Mutating a minibinder against an oomycete FYVE-type domain protein

A methionine on one of the target's helices lies at the heart of this site, with leucines beside it and lysines and tyrosines farther out. The target is a FYVE-type domain-containing protein from Oomycota, possibly just one domain of it, and the design was a 91-residue helical minibinder. The structures and binding effects described here, however believable, were computed rather than measured.

Target sequence: MIKRSGTSNVELMEKLLRYKSDPLKIDFMKRTPLHYCMEKGMEDEAIVLMRHGADMNIPDGEGVRVVVHPKATNLLRYLSATPSWISDADIHECMICLEPFPFFSRKHHCDRCGRISCSDCSSASSSWKGRFCFDCKHYQHAT

Starting binder: MKKKYKKLDKKHKKKLKKFFKNDKVPEEERKYYRTFLIGLYEFLSSDDNPLSKEEIEEIMDLAFEVMKNEVSSGNSNSLDLLFMFFGPPIQ

Predicted complex (target, then binder):
């Protein structure tokens, strides 16, 4: 068997996650491993984390969640656990289109990824019962 | 962070010294690699892990491969990420 040089760190991470079933049990600094992967562009590693139940909705020390990162939509395909609830009290703009919420507008949660959206960025689904952002509706059909 | 650095057995200490020499690891970087390997071994050997001695060895060998690749590439992104699972905070 020929090992790919760029996969040794992925292989090691897979083994660590398999033998320790919960990456969230590991003492993280202010940033989660997902935050680090997004900052450094480590997509293969981020996918491994997502497949092992990593949570995109944990804020770092500055309040930033991975789920708002521009490239995070690619990771939603691999969502394998219910992300942390995001309180809409602190969210002043749609997390998908980035438009500020008007004073009297309704804020909606995506029932899959947990992002807070305006009415235009999510909709009800008869097939899966609930309200889902456009990205999550797309990925649910693809699975 | 300074606790438990003396838990590497003689086999892994020897491999680490060989790694530093063969891969020409700068002296100022050796503490980082030593800390990583010690922390990984302590993590794998903890009472909370149901790993056999053979499984631990397999993972340790893989860790040496990762370290060799990081020295060759000139970046530490993979080790920094792995460190988050068991090591001290990344500065």
């Amino acid at each position: 068997m020929i090992k790919r040089s760029g996969t040794s760190n992925v292989e090691l991470m897979e083994k660590l996650l398999r033998y320790k079933s919960d990456p969230l049990k590991i003492d993280f600094m202010k940033r989660t491993p997902l935050h680090y992967c997004m900052e450094k562009g480590m997509e293969d590693e981020a996918i491994v984390l997502m497949r092992h139940g990593a949570d995109m909705n944990i804020p770092d020390g500055e309040g930033v969640r991975v789920v708002v990162h521009p490239k995070a939509t690619n990771l939603l395909r691999y969502l394998s656990a219910t992300p942390s609830w995001i309180s809409d009290a602190d969210i002043h703009e749609c997390m998908i289109c980035l438009e500020p919420f008007p004073f009297f507008s309704r804020k909606h949660h995506c029932d899959r990824c947990g992002r807070i959206s305006c009415s235009d960025c999510s909709s009800a689904s008869s097939s899966w019962k609930g309200r889902f952002c456009f990205d999550c509706k797309h990925y649910q059909h693809a699975t | 962070m300074k606790k438990k650095y003396k838990k590497l057995d003689k086999k892994h200490k020897k491999k680490l010294k060989k790694f530093f020499k063969n891969d020409k690891v700068p002296e100022e970087e050796r503490k980082y690699y030593r800390t990583f390997l010690i922390g990984l071994y302590e993590f794998l050997s903890s009472d909370d892990n149901p790993l056999s001695k053979e499984e631990i060895e397999e993972i340790m060998d893989l860790a040496f491969e990762v370290m060799k690749n990081e020295v060759s590439s000139g970046n530490s992104n993979s080790l920094d990420l792995l460190f988050m699972f068991f090591g001290p905070p990344i500065q």

Each variant was made from the running best and compared with it. Mutated residues always belong to the binder, and the residues they touch belong to the target.

The first variant was I59→L, in helix 3, where the isoleucine rested against the target's K15 and Y19. The binder bearing it was predicted to engage the target about as tightly as the running best. Leucine kept both contacts and added L12, but the two isomers offer similar greasy surface, which may explain the tie. The mutation was not kept.

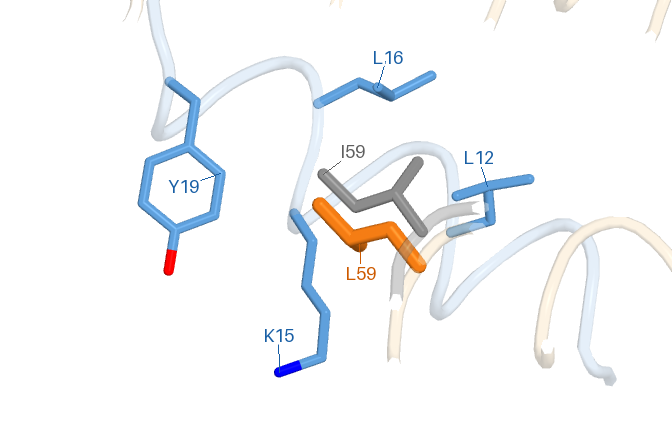
I59→L beside L12, K15, L16 and Y19, with the old side chain gray, the new one orange and target residues blue. The close-ups each come from a single predicted structure, whose polar contacts are dashed; the text counts only contacts that most of the models share.

E65→D shortened a helix 3 glutamate that only grazed the target's K3 and S8. By prediction, it left the binder holding on about as tightly. Aspartate still brushed S8, and so marginal a contact presumably had little to lose. Glutamate stayed.

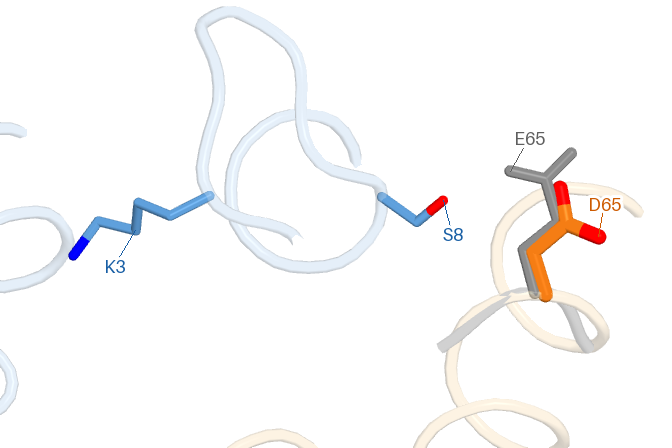
E65→D near the target's K3 and S8.

A63→M/L82→R changed a helix 3 alanine that skimmed the target's L12 and a helix 4 leucine that lay against L12 and M13. Predicted affinity fell far below the running best, and the pair was dropped. The binder could not be placed with confidence, so there were no reliable new contacts to read. Burying a charge against greasy residues is costly, and methionine might have crowded the alanine's space, but neither mutation was tested alone.

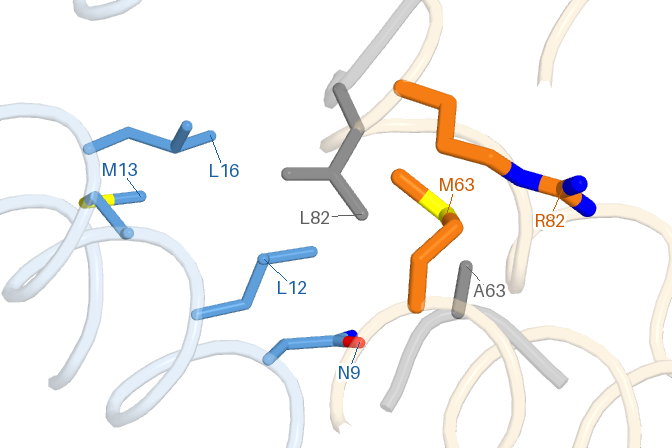
A63→M/L82→R with the target's N9, L12, M13 and L16.

M84→F replaced a helix 4 methionine that touched the target's T32, P33 and Y36. The binder carrying it was expected to bind about as well as the running best. The ring held those contacts and reached D27, suggesting that either large hydrophobic side chain could cover this patch. Methionine was retained.

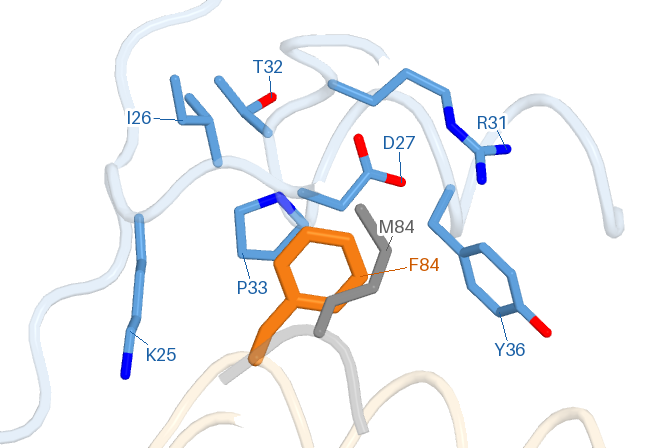
M84→F among the target's D27, T32, P33 and Y36.

E58→D/F85→A altered a helix 3 glutamate, salt-bridged to the target's K15, and a helix 4 phenylalanine nestled among M13, L17, P33 and L49. Together they probably left the modelled binder gripping less tightly, and were discarded. Aspartate made no lasting contact and alanine reached only P33. The binder's M84 and F86 picked up R31 and L17, while its L82 lost M13. Either the broken salt bridge or the vacated hydrophobic space could have been responsible.

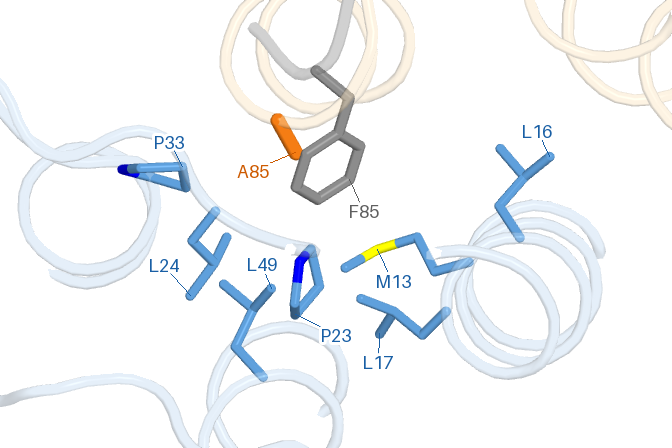
F85→A with the target's M13, L17, P33 and L49.

E58→D was then made alone, at the same glutamate paired with the target's K15. Computed affinity showed no real departure from the running best, which stayed in place. Aspartate again failed to hold the lysine, so the salt bridge seemed dispensable, as exposed ones often are. That pointed to F85→A as the likely source of the preceding loss.

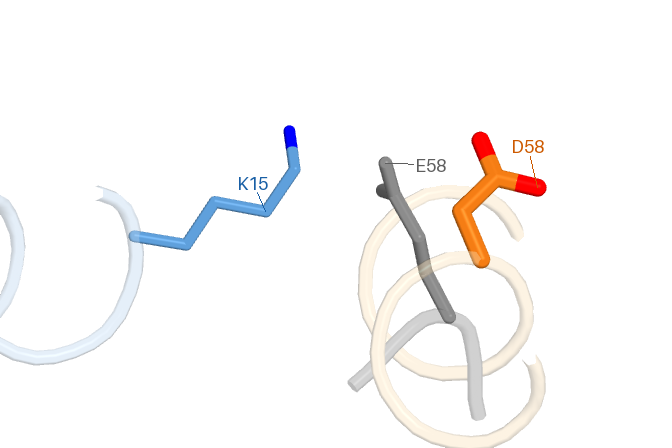
E58→D beside the target's K15.

P89→S changed a loop proline with no persistent target contact. The resulting binder was predicted to engage the target just about as tightly. Serine merely brushed D27, apparently too peripheral a touch to matter, and was not adopted.

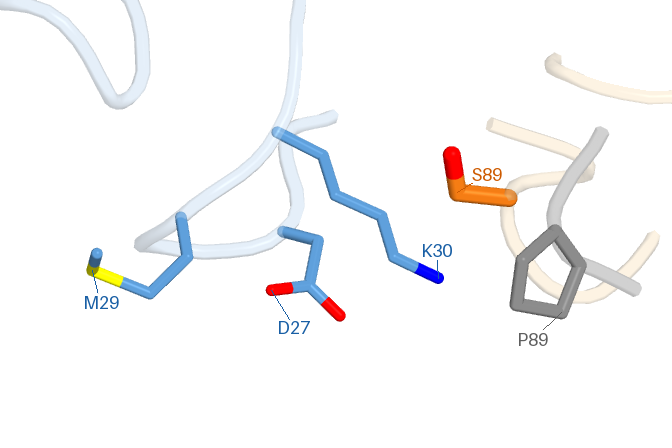
P89→S near the target's D27, M29 and K30.

L81→W enlarged a helix 4 leucine surrounded by the target's M13, P33, Y36, C37, M42 and E45. It left the binder with weaker predicted binding and was set aside. Tryptophan gained N9 but lost P33, C37 and E45. The binder's M84 found I26, while N77 let go of K40 and M42, and F43 of K20. The rigid double ring was probably too large for a pocket that leucine already filled.

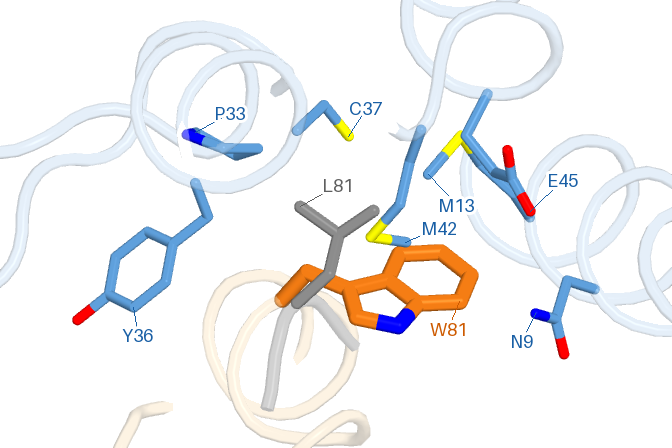
L81→W among the target's M13, P33, Y36, C37 and M42.

L44→S/I59→Y changed a helix 2 leucine that grazed the target's L16, along with the isoleucine lying on K15 and Y19. Predicted affinity improved, and this variant became the running best. Serine only skimmed Y19, whereas tyrosine lay against L12, K15 and L16 and hydrogen-bonded to the K15 backbone. The binder's V66 lost L12. Tyrosine's combination of a broad ring and a hydroxyl offered a plausible explanation, but the credit belonged to the pair.

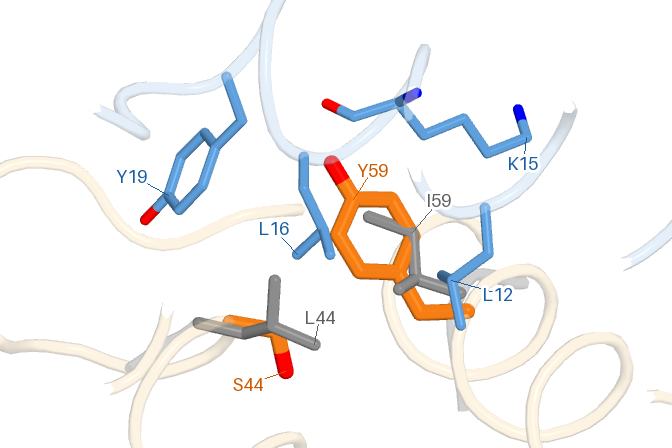
L44→S/I59→Y with the target's L12, K15, L16 and Y19.

N77→D put a negative charge on a helix 4 residue touching the target's K40 and M42. The binder bearing it was expected to hold about as tightly as the running best. Aspartate kept both contacts and formed a salt bridge with K40, perhaps gaining no more than it paid to shed water. Asparagine stayed.

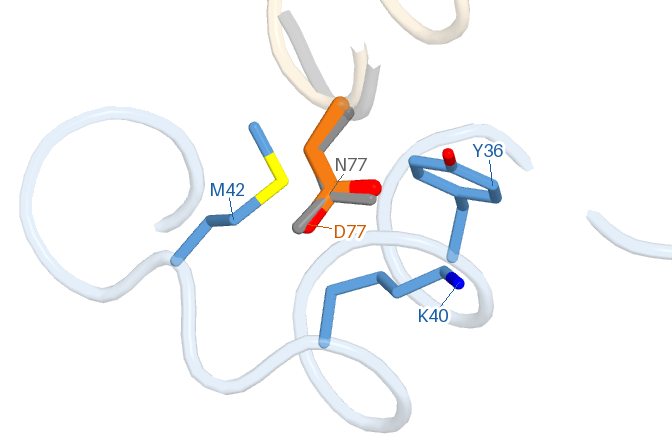
N77→D near the target's Y36, K40 and M42.

S78→N lengthened a helix 4 serine that touched and hydrogen-bonded to the target's N9. In the prediction it left the binder attached less tightly, so it was dropped. Asparagine preserved both interactions, and the binder's L40 gained L12. The contacts did not explain the decline, though the larger side chain may have fitted awkwardly.

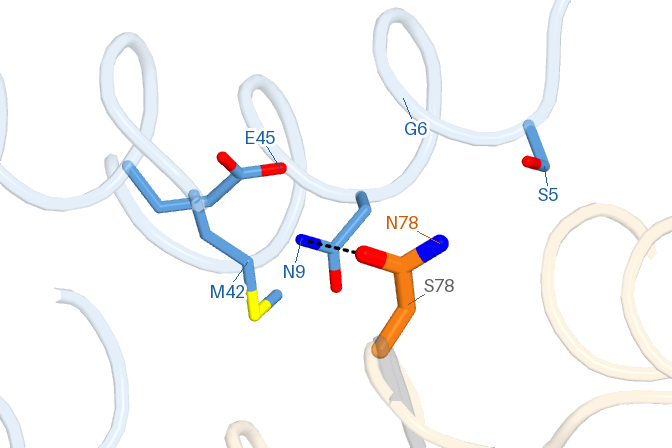
S78→N with the target's N9, M42 and E45.

F85→L trimmed the phenylalanine, which by now touched the target's M13, L16, L17, S21, P33 and L49. Computed affinity rose above the running best, and the mutation was carried forward. Leucine lay against just M13 and P33, while its backbone hydrogen-bonded to S21. Given the earlier alanine result, this position seemed to need hydrophobic bulk, with a medium size perhaps letting the backbone settle better.

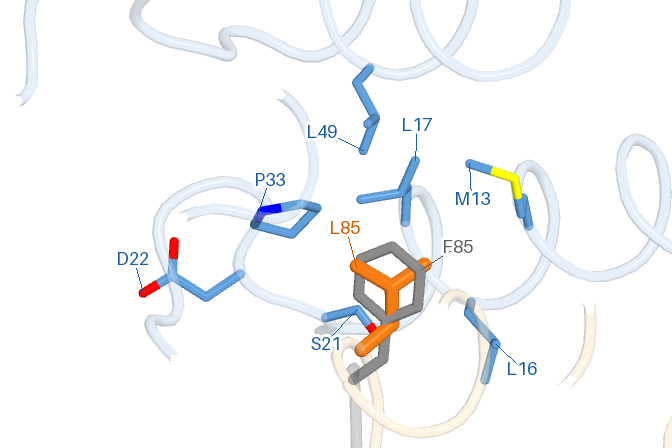
F85→L among the target's M13, L16, L17, S21 and P33.

D80→I replaced a helix 4 aspartate that leaned on the target's Y36 and hydrogen-bonded to it. This binder was predicted to engage the target far less tightly, and was not kept. Its pose shifted, taking isoleucine to M13, P33, C37 and M42. The binder's L40 gained L16, but S78 lost its hydrogen bond to N9, L82 lost L12, and F43 lost S21. Aspartate had probably helped hold the helix in register, whereas isoleucine favored the greasy pocket nearby.

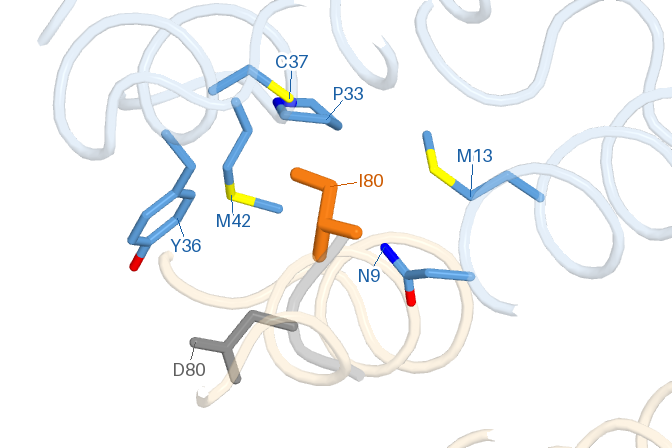
D80→I with the target's M13, P33, Y36, C37 and M42, the old binder laid onto the new pose.

L40→F enlarged a helix 2 leucine in faint contact with the target's L12 and L16. It left the binder with looser predicted binding, and leucine was retained. The ring pressed on both residues, but the binder's L62 lost S8, F86 lost L16, and E58 came against K15 and close to the like-charged E11. The extra bulk may have displaced its neighbors.

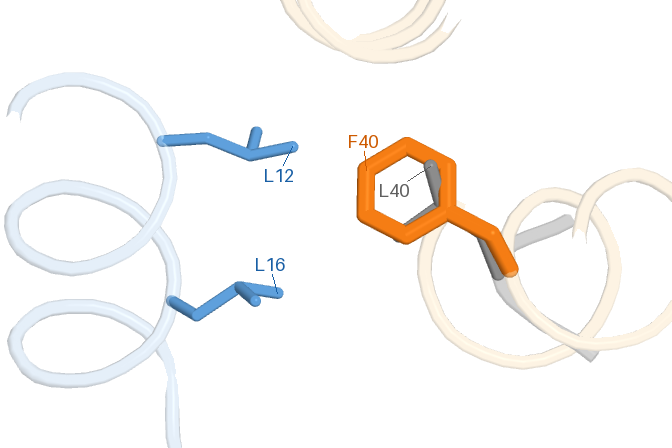
L40→F beside the target's L12 and L16.

E58→K reversed the charge of the glutamate bridged to the target's K15. Predicted affinity declined steeply, and the mutation was discarded. Lysine found no stable contact. Since aspartate had earlier lost the same bridge harmlessly, repulsion from K15 was the likelier cause.

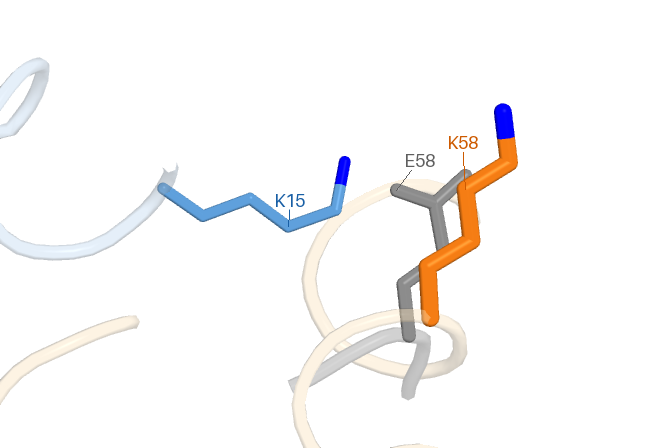
E58→K beside the target's K15.

S44→L/N77→E restored leucine where serine skimmed the target's Y19, and replaced the asparagine touching K40 and M42. The binder bearing both was expected to bind far less tightly, so neither was kept. Leucine grazed L16, and glutamate held K40 and M42 without a salt bridge. The binder's Y59 moved onto Y19, losing L12 and its hydrogen bond to K15, while M84 lost T32 and E58 neared E11. Serine may have been leaving room for the tyrosine, although the glutamate's share remained unknown.

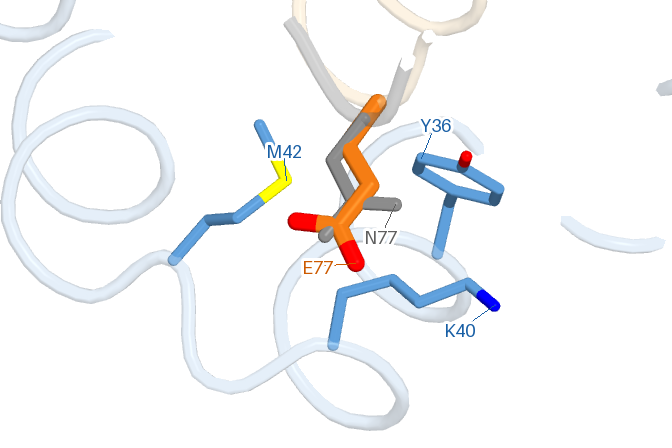
N77→E near the target's Y36, K40 and M42.

Y59→Q replaced the tyrosine that covered the target's L12, K15 and L16 and bonded to the K15 backbone. By prediction, it left the binder holding far more weakly, and tyrosine stayed. Glutamine touched only L12 and made no hydrogen bond. The binder's L40 and L85 gained L16 and L49, while L82 lost M13. Glutamine probably lacked the nonpolar surface that isoleucine, leucine and tyrosine had all supplied.

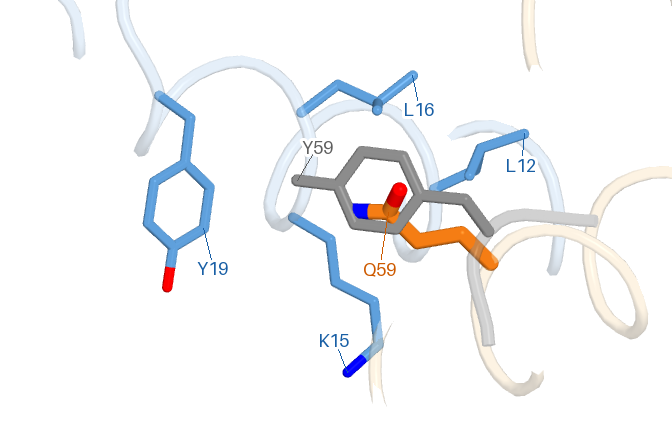
Y59→Q with the target's L12, K15, L16 and Y19.

G87→A added a methyl group to a loop residue whose backbone hydrogen-bonded to the target's K25. Computed affinity improved, making this variant the running best. The bond persisted, and the binder's L85 gained L16. Alanine allows fewer backbone conformations than glycine, so it may have steadied the loop just beyond helix 4.

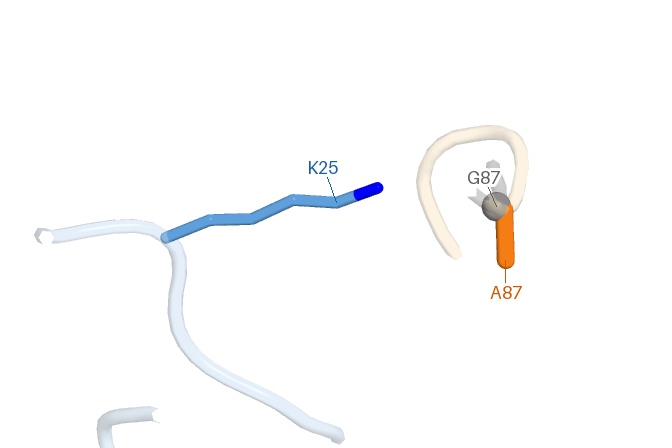
G87→A beside the target's K25.

The best design overall carried L44→S/I59→Y/F85→L/G87→A. It was predicted to bind far more tightly than the starting binder, and its interface was modelled with confidence.

Final binder: MKKKYKKLDKKHKKKLKKFFKNDKVPEEERKYYRTFLIGLYEFSSSDDNPLSKEEIEEYMDLAFEVMKNEVSSGNSNSLDLLFMLFAPPIQ

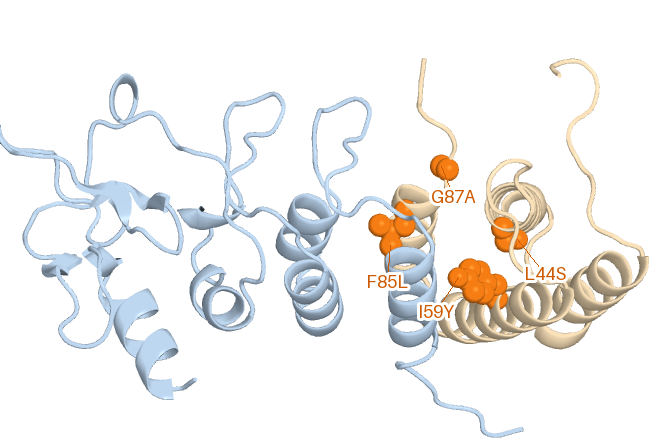
The final complex, with the target pale blue, the binder pale orange and the side chains that differ from the start as orange spheres.

For this target, the predictions favored a closely fitted hydrophobic center. The binder's L81, L82 and L85 gathered around the target's M13, with leucine preferred to tryptophan at 81 and to phenylalanine at 85. Methionine or phenylalanine at 84 covered the target's P33 and Y36. Along the target's L12, K15 and L16, they favored tyrosine at 59 accompanied by serine at 44, with the unvaried F43 and L62 making further contacts.

Around that center, the predictions favored a small S78 bonded to the target's N9, D80 bonded to Y36, and alanine over glycine at 87. Either acid served at 58, and asparagine or aspartate at 77. They disfavored a positive charge facing the target's K15, isoleucine at 80, glutamine at 59, and added bulk at 40, 78 or 81. With less certainty, because these came in paired mutations, they also argued against alanine at 85, arginine at 82 with methionine at 63, and leucine at 44 with glutamate at 77.